Editing a minibinder against a PIN domain-containing protein

The target is a PIN domain-containing protein, or possibly one domain of it: MKKQRIYLDTSVIGGCFDKEFEIESKMLIEQIHAGKYIAVISDTTMSELKGAPPYIQEIITNIPVPQILEISVNSEIIELAAKYVSEKVIPDWCQADALHIATATYYNSDLLLSWNFKHIVNVNRIMGYNSVNLREGYKALEIRSPKEVVYDE

The starting minibinder is: GEEERRRREERIEREMREFREEALEEYREFLRKKLEQAGAYLEEAKETMSPEEYEEMVRNFASVFKMYGEFFEGMLAQREEERREELERAQ

Modelled complex:
């Protein structure tokens, strides 16, 4: 049975060291270590983490190699992200958030997990992202917080 | 004077070389462990995956190792800058 591919934005990685989010963030990382999920990590996430302290980067580097899927942003992803902005699903100063959604969508991730309630895990924005996704020929993306996932089963 | 400044600069450069060599050795050990982990998985996967799935997995592992290099390069550059500042403040 194929493991679910869970796209992680930077907020989940940093959440491991944020008292508000650390319990569920660390539970998710442990479930990935245990083989329950494959962590999908994009160029956008890597770029955001390059300036982070090493202990934050170690969250990624400690994941077993078979449990990471590294993916690259391409021109089709940039075009999709631009449509989220042009249709005013998300402000134009939130390009990184748009890239996270578009990348997870393009690679057909099973879930996108984030603590970014303002721009990502937001009911109206999720409807907007998926309206664009469906019109452009992609599947709807499941967008959740880690809290909605880590206590399942 | 001039000789004292030159000796200090030489000492700092020696310390920076030793610092860099130590960091590189730690990174090589990290890579050895990750390569062993990946290799063990690849040997098992050969028996259970289609050739196409296997090739995709190998490409993904290569991407993951490229990611490690990028993180290390950024971390090393930052640590080298901090270390040099420390050495230059030493009196």
């Amino acid at each position: 049975m194929k493991k679910q591919r869970i796209y992680l934005d930077t907020s989940v990685i940093g959440g491991c060291f944020d008292k508000e989010f650390e319990i569920e963030s660390k539970m998710l990382i442990e479930q990935i270590h245990a083989g329950k999920y494959i962590a999908v990590i994009s160029d956008t996430t890597m770029s955001e983490l390059k300036g982070a302290p090493p202990y934050i980067q170690e969250i990624i580097t400690n994941i077993p190699v078979p449990q990471i899927l590294e993916i690259s942003v391409n021109s089709e992803i940039i075009e999709l992200a631009a449509k989220y902005v042009s249709e005013k699903v998300i402000p134009d100063w939130c390009q990184a958030d748009a890239l996270h959604i578009a990348t997870a969508t393009y690679y057909n991730s099973d879930l996108l997990l984030s603590w970014n309630f303002k721009h990502i895990v937001n009911v109206n924005r999720i409807m907007g992202y998926n309206s664009v996704n469906l019109r452009e020929g992609y599947k709807a993306l499941e967008i959740r917080s880690p809290k909605e996932v880590v206590y399942d089963e | 004077g001039e000789e004292e400044r030159r000796r200090r600069e030489e000492r700092i450069e020696r310390e920076m070389r030793e610092f860099r060599e130590e960091a590189l050795e730690e990174y090589r050990e990290f890579l050895r462990k990750k390569l062993e982990q990946a290799g063990a998985y690849l040997e098992e996967a050969k028996e259970t995956m289609s050739p196409e799935e296997y090739e995709e997995m190998v490409r993904n592992f290569a991407s993951v190792f490229k990611m490690y290099g990028e993180f290390f390069e950024g971390m090393l550059a930052q640590r080298e800058e901090e270390r040099r500042e420390e050495l230059e403040r030493a009196q």

All structures and effects described here are computed predictions that no experiment has verified.

The first candidate is R79Y, in the binder's second helix, where R79 has no lasting contact with the target. Relative to the starting design, our first template, predicted binding is essentially unchanged. The tyrosine finds no partner either, and the edit is dropped.

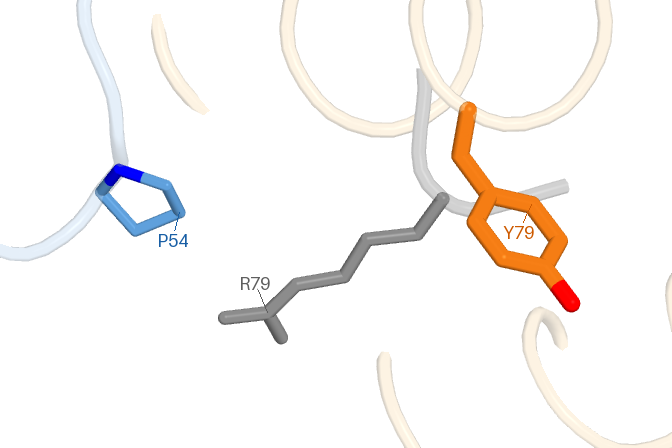
R79Y near target P54, with the old side chain in gray, the new one in orange and target residues in blue. Dashes in these pictures mark polar contacts in a single prediction; the description keeps to bonds found in a majority of the models.

F30L shrinks a first-helix residue that rests on target T61. With this edit, the binder is predicted to bind better. L30 makes no stable contact itself, but binder A38 now meets target V65, M67 reaches target I68, and Y68 hydrogen-bonds to the target's I63 backbone, while binder Q37 loses its contacts. The smaller side chain may let the helices settle differently. This becomes the template.

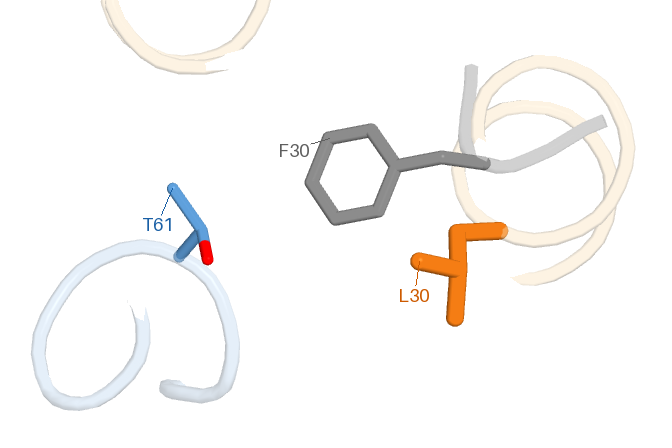
F30L beside target T61.

Next come A38I and M67D. First-helix A38 touches target V65, and second-helix M67 lies against target M46, I60 and I68. The variant's predicted grip is far looser than before, with no reliable docked position. A charge on that greasy patch is probably costly, though the bulkier isoleucine could also interfere. Both edits are discarded.

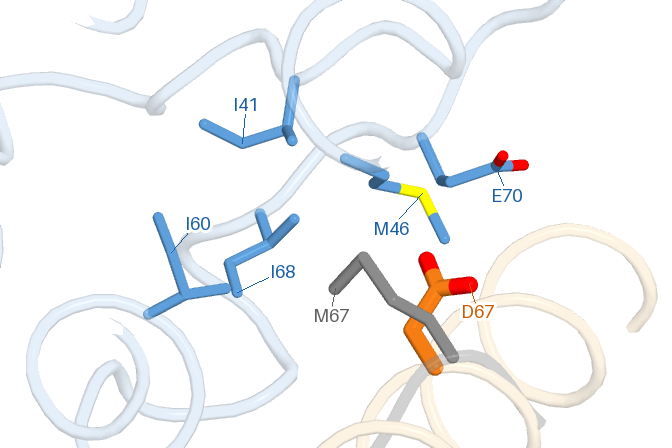
M67D overlaid on the earlier pose, with target I41, M46, I60, I68 and E70.

F19L changes a first-helix residue with no regular target contact. Introduced into the template, it produces a large predicted loss in binding. L19 also stays clear of the target, yet binder A38 loses target V65 and Y68 loses two contacts, while Q37 regains some. Local contacts don't explain this; perhaps the phenylalanine supports the binder's fold. F19 stays.

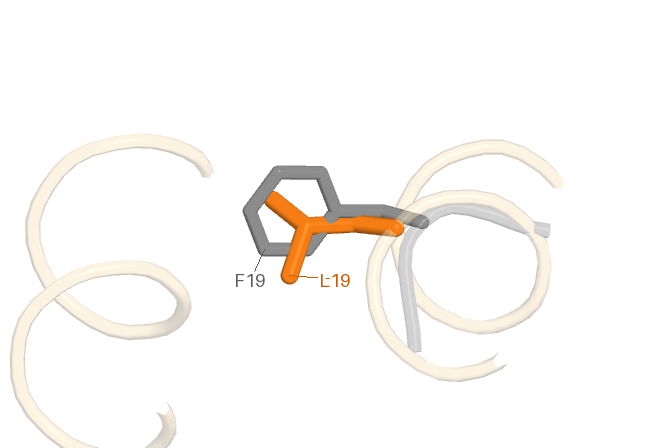
F19L, with the old binder overlaid on the new pose and no target residue close enough to draw.

A38Y and F71Y form the next candidate. A38 touches target V65, while second-helix F71 nestles among target M46, L49, Q57 and T61. Predicted binding deteriorates sharply. Y71 stays on this patch and hydrogen-bonds to the M46 backbone, but Y38 makes no lasting contact, and binder V64, M67 and Y68 each lose one. Either enlargement could disturb the fit, and neither is kept.

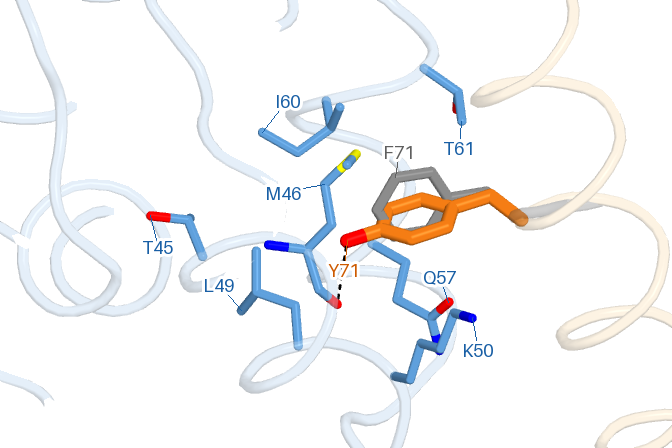
F71Y among target T45, M46, L49, K50, Q57, I60 and T61.

F71W puts a larger ring on that same patch. With tryptophan here, the binder is expected to bind worse. W71 retains the old partners and adds target I60, but binder M67 and Y68 both lose target I68, despite gaining other contacts. The extra bulk seems to displace its neighbors, so F71 remains.

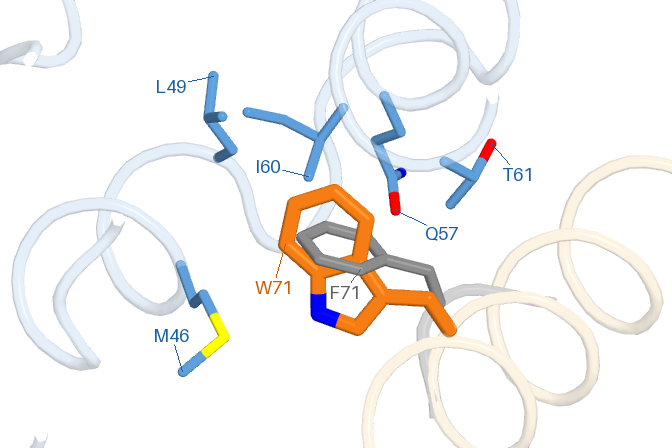
F71W among target M46, L49, Q57, I60 and T61.

Q78M alters a second-helix glutamine that leans on target P54 and hydrogen-bonds to Q57 and the A52 backbone. The modelled grip is about as tight as before. Methionine keeps only the proline contact, suggesting that the hydrogen bonds are dispensable or offset by nonpolar packing. The template is unchanged.

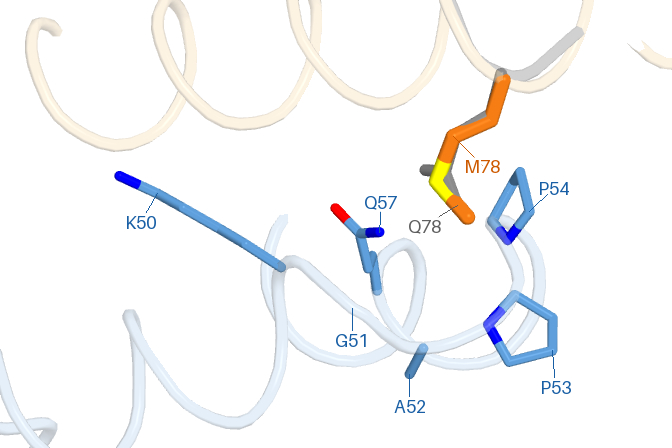
Q78M beside target K50 through P54, and Q57.

Q78G removes that side chain altogether. In the template, it produces a predicted loss in binding. Glycine gives up P54 along with the hydrogen bonds, so covering the proline probably matters, although glycine can also weaken a helix. Q78 stays.

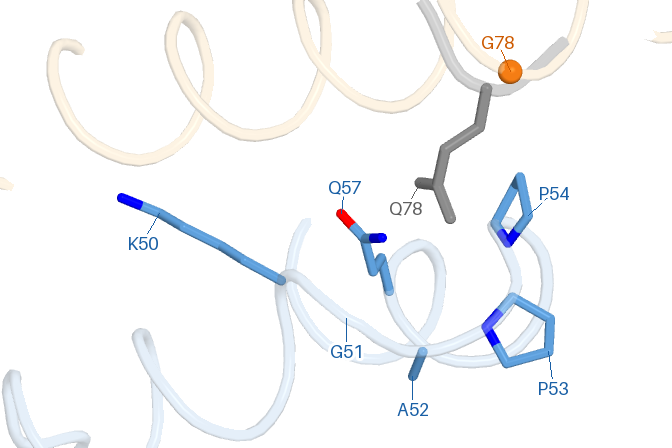
Q78G beside target K50 through P54, and Q57.

V64F enlarges a second-helix valine that sits against target V65 and I68. Predicted binding falls steeply, and the model cannot place the binder confidently. The ring is probably too big for this close approach, and the edit is dropped.

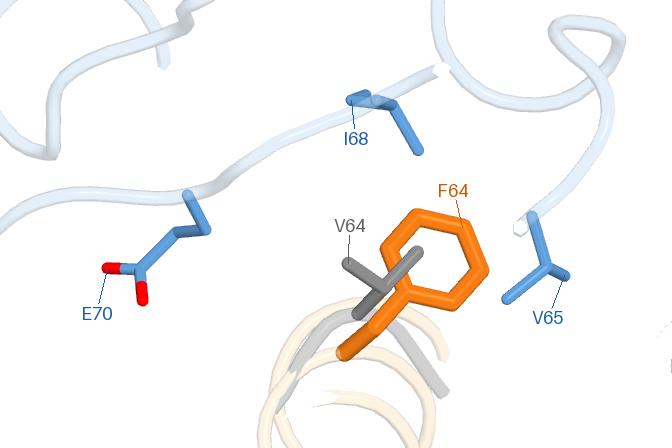
V64F with target V65, I68 and E70.

V64L and Y68W come together. V64 touches target V65 and I68; Y68, a helical turn away, touches those and T61, and hydrogen-bonds to the I63 backbone. With both edits, the binder should bind far worse, according to the model. L64 keeps only I68, and W68 packs but loses the hydrogen bond. Binder A38, F61 and F65 also lose contacts, though Q37 gains some. Crowding by either residue is plausible, and both are discarded.

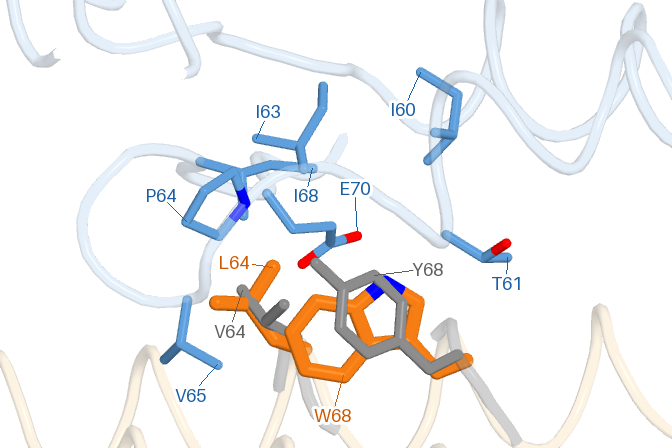
Y68W and V64L with target I60, T61, I63, P64, V65, I68 and E70.

F71Q swaps the ring lying on target M46, L49, Q57 and T61 for a polar amide. The predicted grip is much looser. Q71 hydrogen-bonds to the Q57 backbone but loses L49, and binder M67 loses target I60. One hydrogen bond apparently cannot replace a ring on this largely nonpolar surface. F71 is retained.

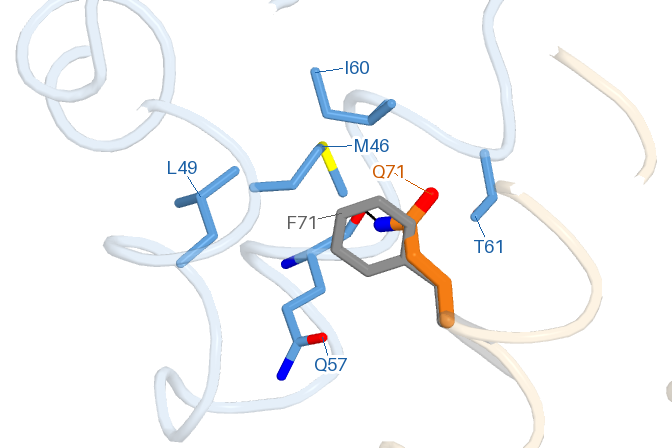
F71Q among target M46, L49, Q57, I60 and T61.

M75L edits a second-helix methionine spanning target P54, Q57 and E58. It produces a loss in computed binding. Leucine keeps the first two but misses E58, so the long, flexible methionine may fit this helix surface better. M75 stays.

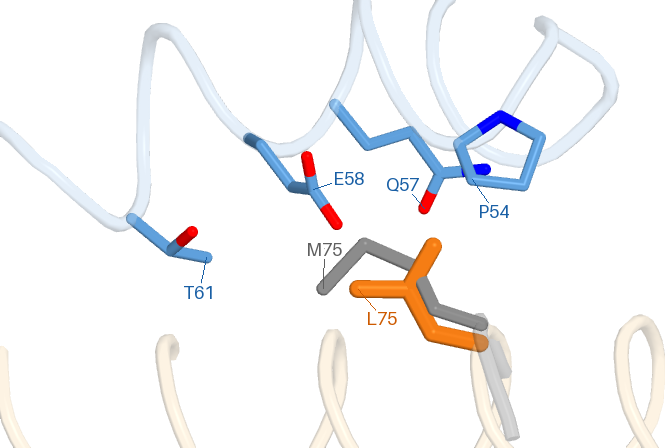
M75L with target P54, Q57, E58 and T61.

M75I and Q78G change two residues that share target P54; M75 also touches Q57 and E58, while Q78 bonds to A52 and Q57. Predicted binding deteriorates. I75 keeps all three partners, and G78 has none. Since Q78G was unfavorable alone, isoleucine's own effect is unclear. Neither edit carries forward.

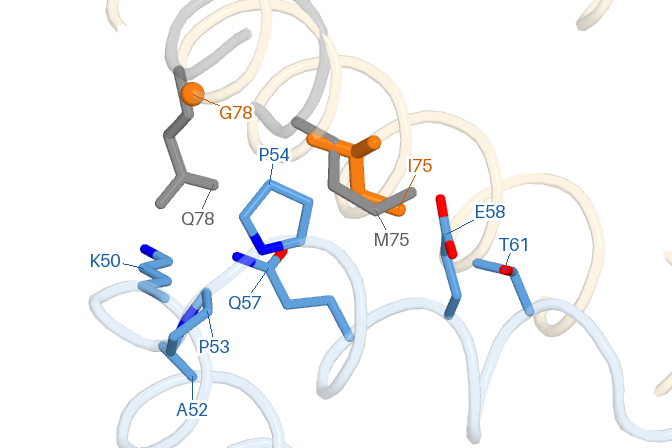
M75I and Q78G with target K50, A52, P53, P54, Q57, E58 and T61.

N60Y replaces a second-helix asparagine that touches L69 and hydrogen-bonds to the I68 and E70 backbone along a target strand. With tyrosine, the binder is expected to bind far worse, and no trustworthy pose emerges. The ring probably cannot fit against the strand as the small amide does. N60 remains.

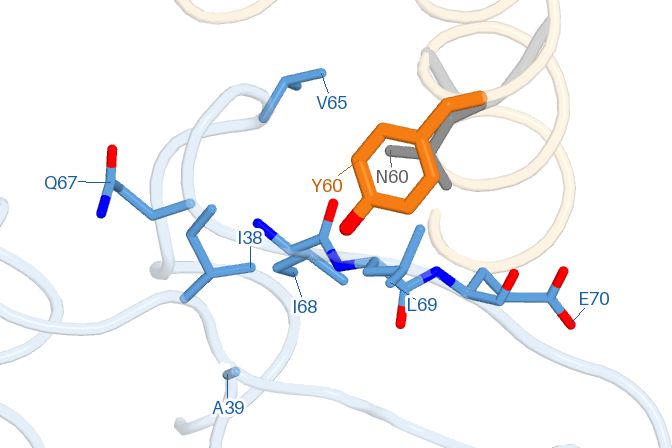
N60Y overlaid on the earlier pose, with target I38, A39, V65 and Q67 through E70.

K34Q arrives with G74S. First-helix K34 hydrogen-bonds to the backbone of target T61 and I63, while second-helix G74 has no stable contact. The variant's predicted grip is tighter than before. Q34 keeps both bonds, adds one to the V65 backbone and packs on that residue; an amide can both donate and accept hydrogen bonds, which suits an exposed loop. S74 bonds to target Q57 and the K50 backbone. Elsewhere, binder S63 gains a bond to target E70 and N60 loses its backbone bonds. Either edit could be responsible, and the pair enters the template.

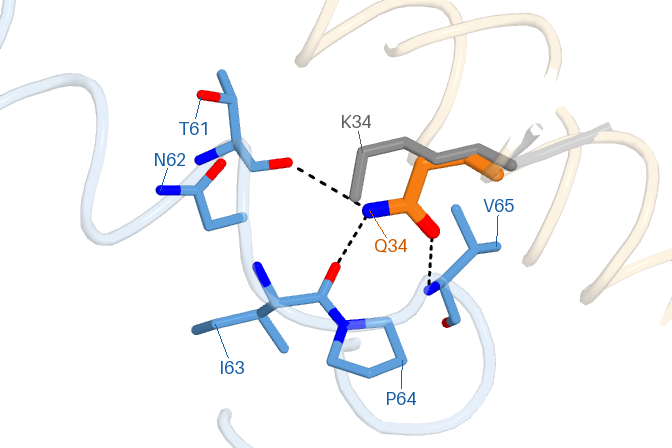
K34Q beside target T61 through V65.

V64L now appears alone, where valine touches target V65, I68 and L69. Introduced into the new template, it produces a large predicted loss, leaving no dependable pose. As with phenylalanine, room appears to be the problem, even for one extra carbon. V64 stays.

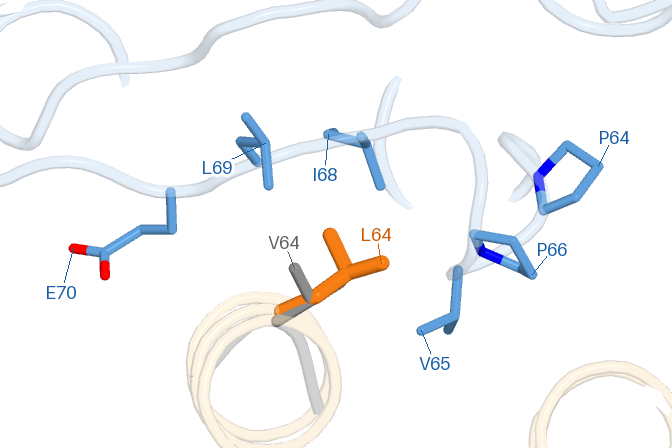
V64L overlaid on the earlier pose, with target P64, V65, P66, I68, L69 and E70.

Q34K and F65N alter two residues that touch target V65: Q34 with its three backbone bonds, and F65 from the second helix. Predicted binding weakens. K34 bonds only to T61 and I63, N65 makes no lasting contact, and binder Y68 loses two. Uncovering V65 is a likely cause, but the edits' shares cannot be separated. Neither is kept.

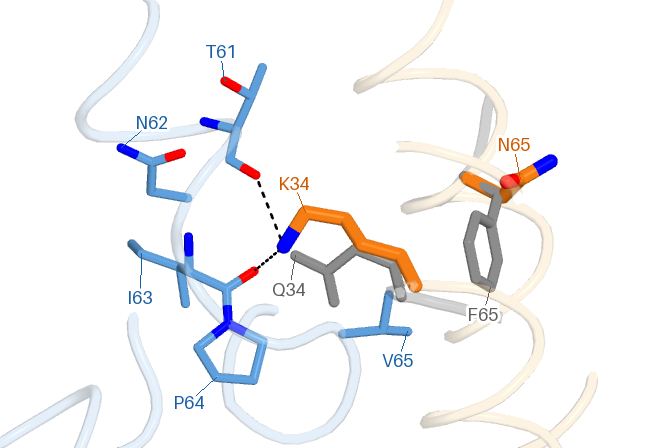
Q34K and F65N beside target T61 through V65.

The best design carries F30L, K34Q and G74S, and is predicted to bind far better than the start, with a confidently modelled interface: GEEERRRREERIEREMREFREEALEEYRELLRKQLEQAGAYLEEAKETMSPEEYEEMVRNFASVFKMYGEFFESMLAQREEERREELERAQ

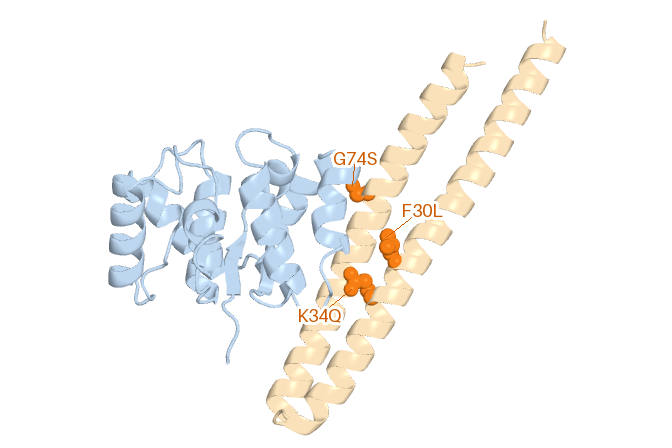
The final complex, with the target pale blue, the binder pale orange and side chains that differ from the start as orange spheres.

The predictions favor a closely fitted, mostly nonpolar second helix. Binder F71 suits the target patch around M46, L49 and I60 better than a larger or polar residue. V64 needs to stay compact against target V65 and I68, while M67, Y68 and F65 supply the surrounding packing, although these three were changed only in pairs of edits. Target P54 is best covered by M75 and a substantial side chain at 78, either glutamine or methionine.

Around that core, the model favors modest polar residues: binder N60 beside the target strand, and Q34 with S74, both bonding to exposed target backbone. It also prefers leucine at 30 and phenylalanine at 19, though neither holds a steady target contact. The things to avoid are extra bulk at 60, 64 and 71, glycine at 78 and, less certainly, a charge at 67 or a large residue at 38.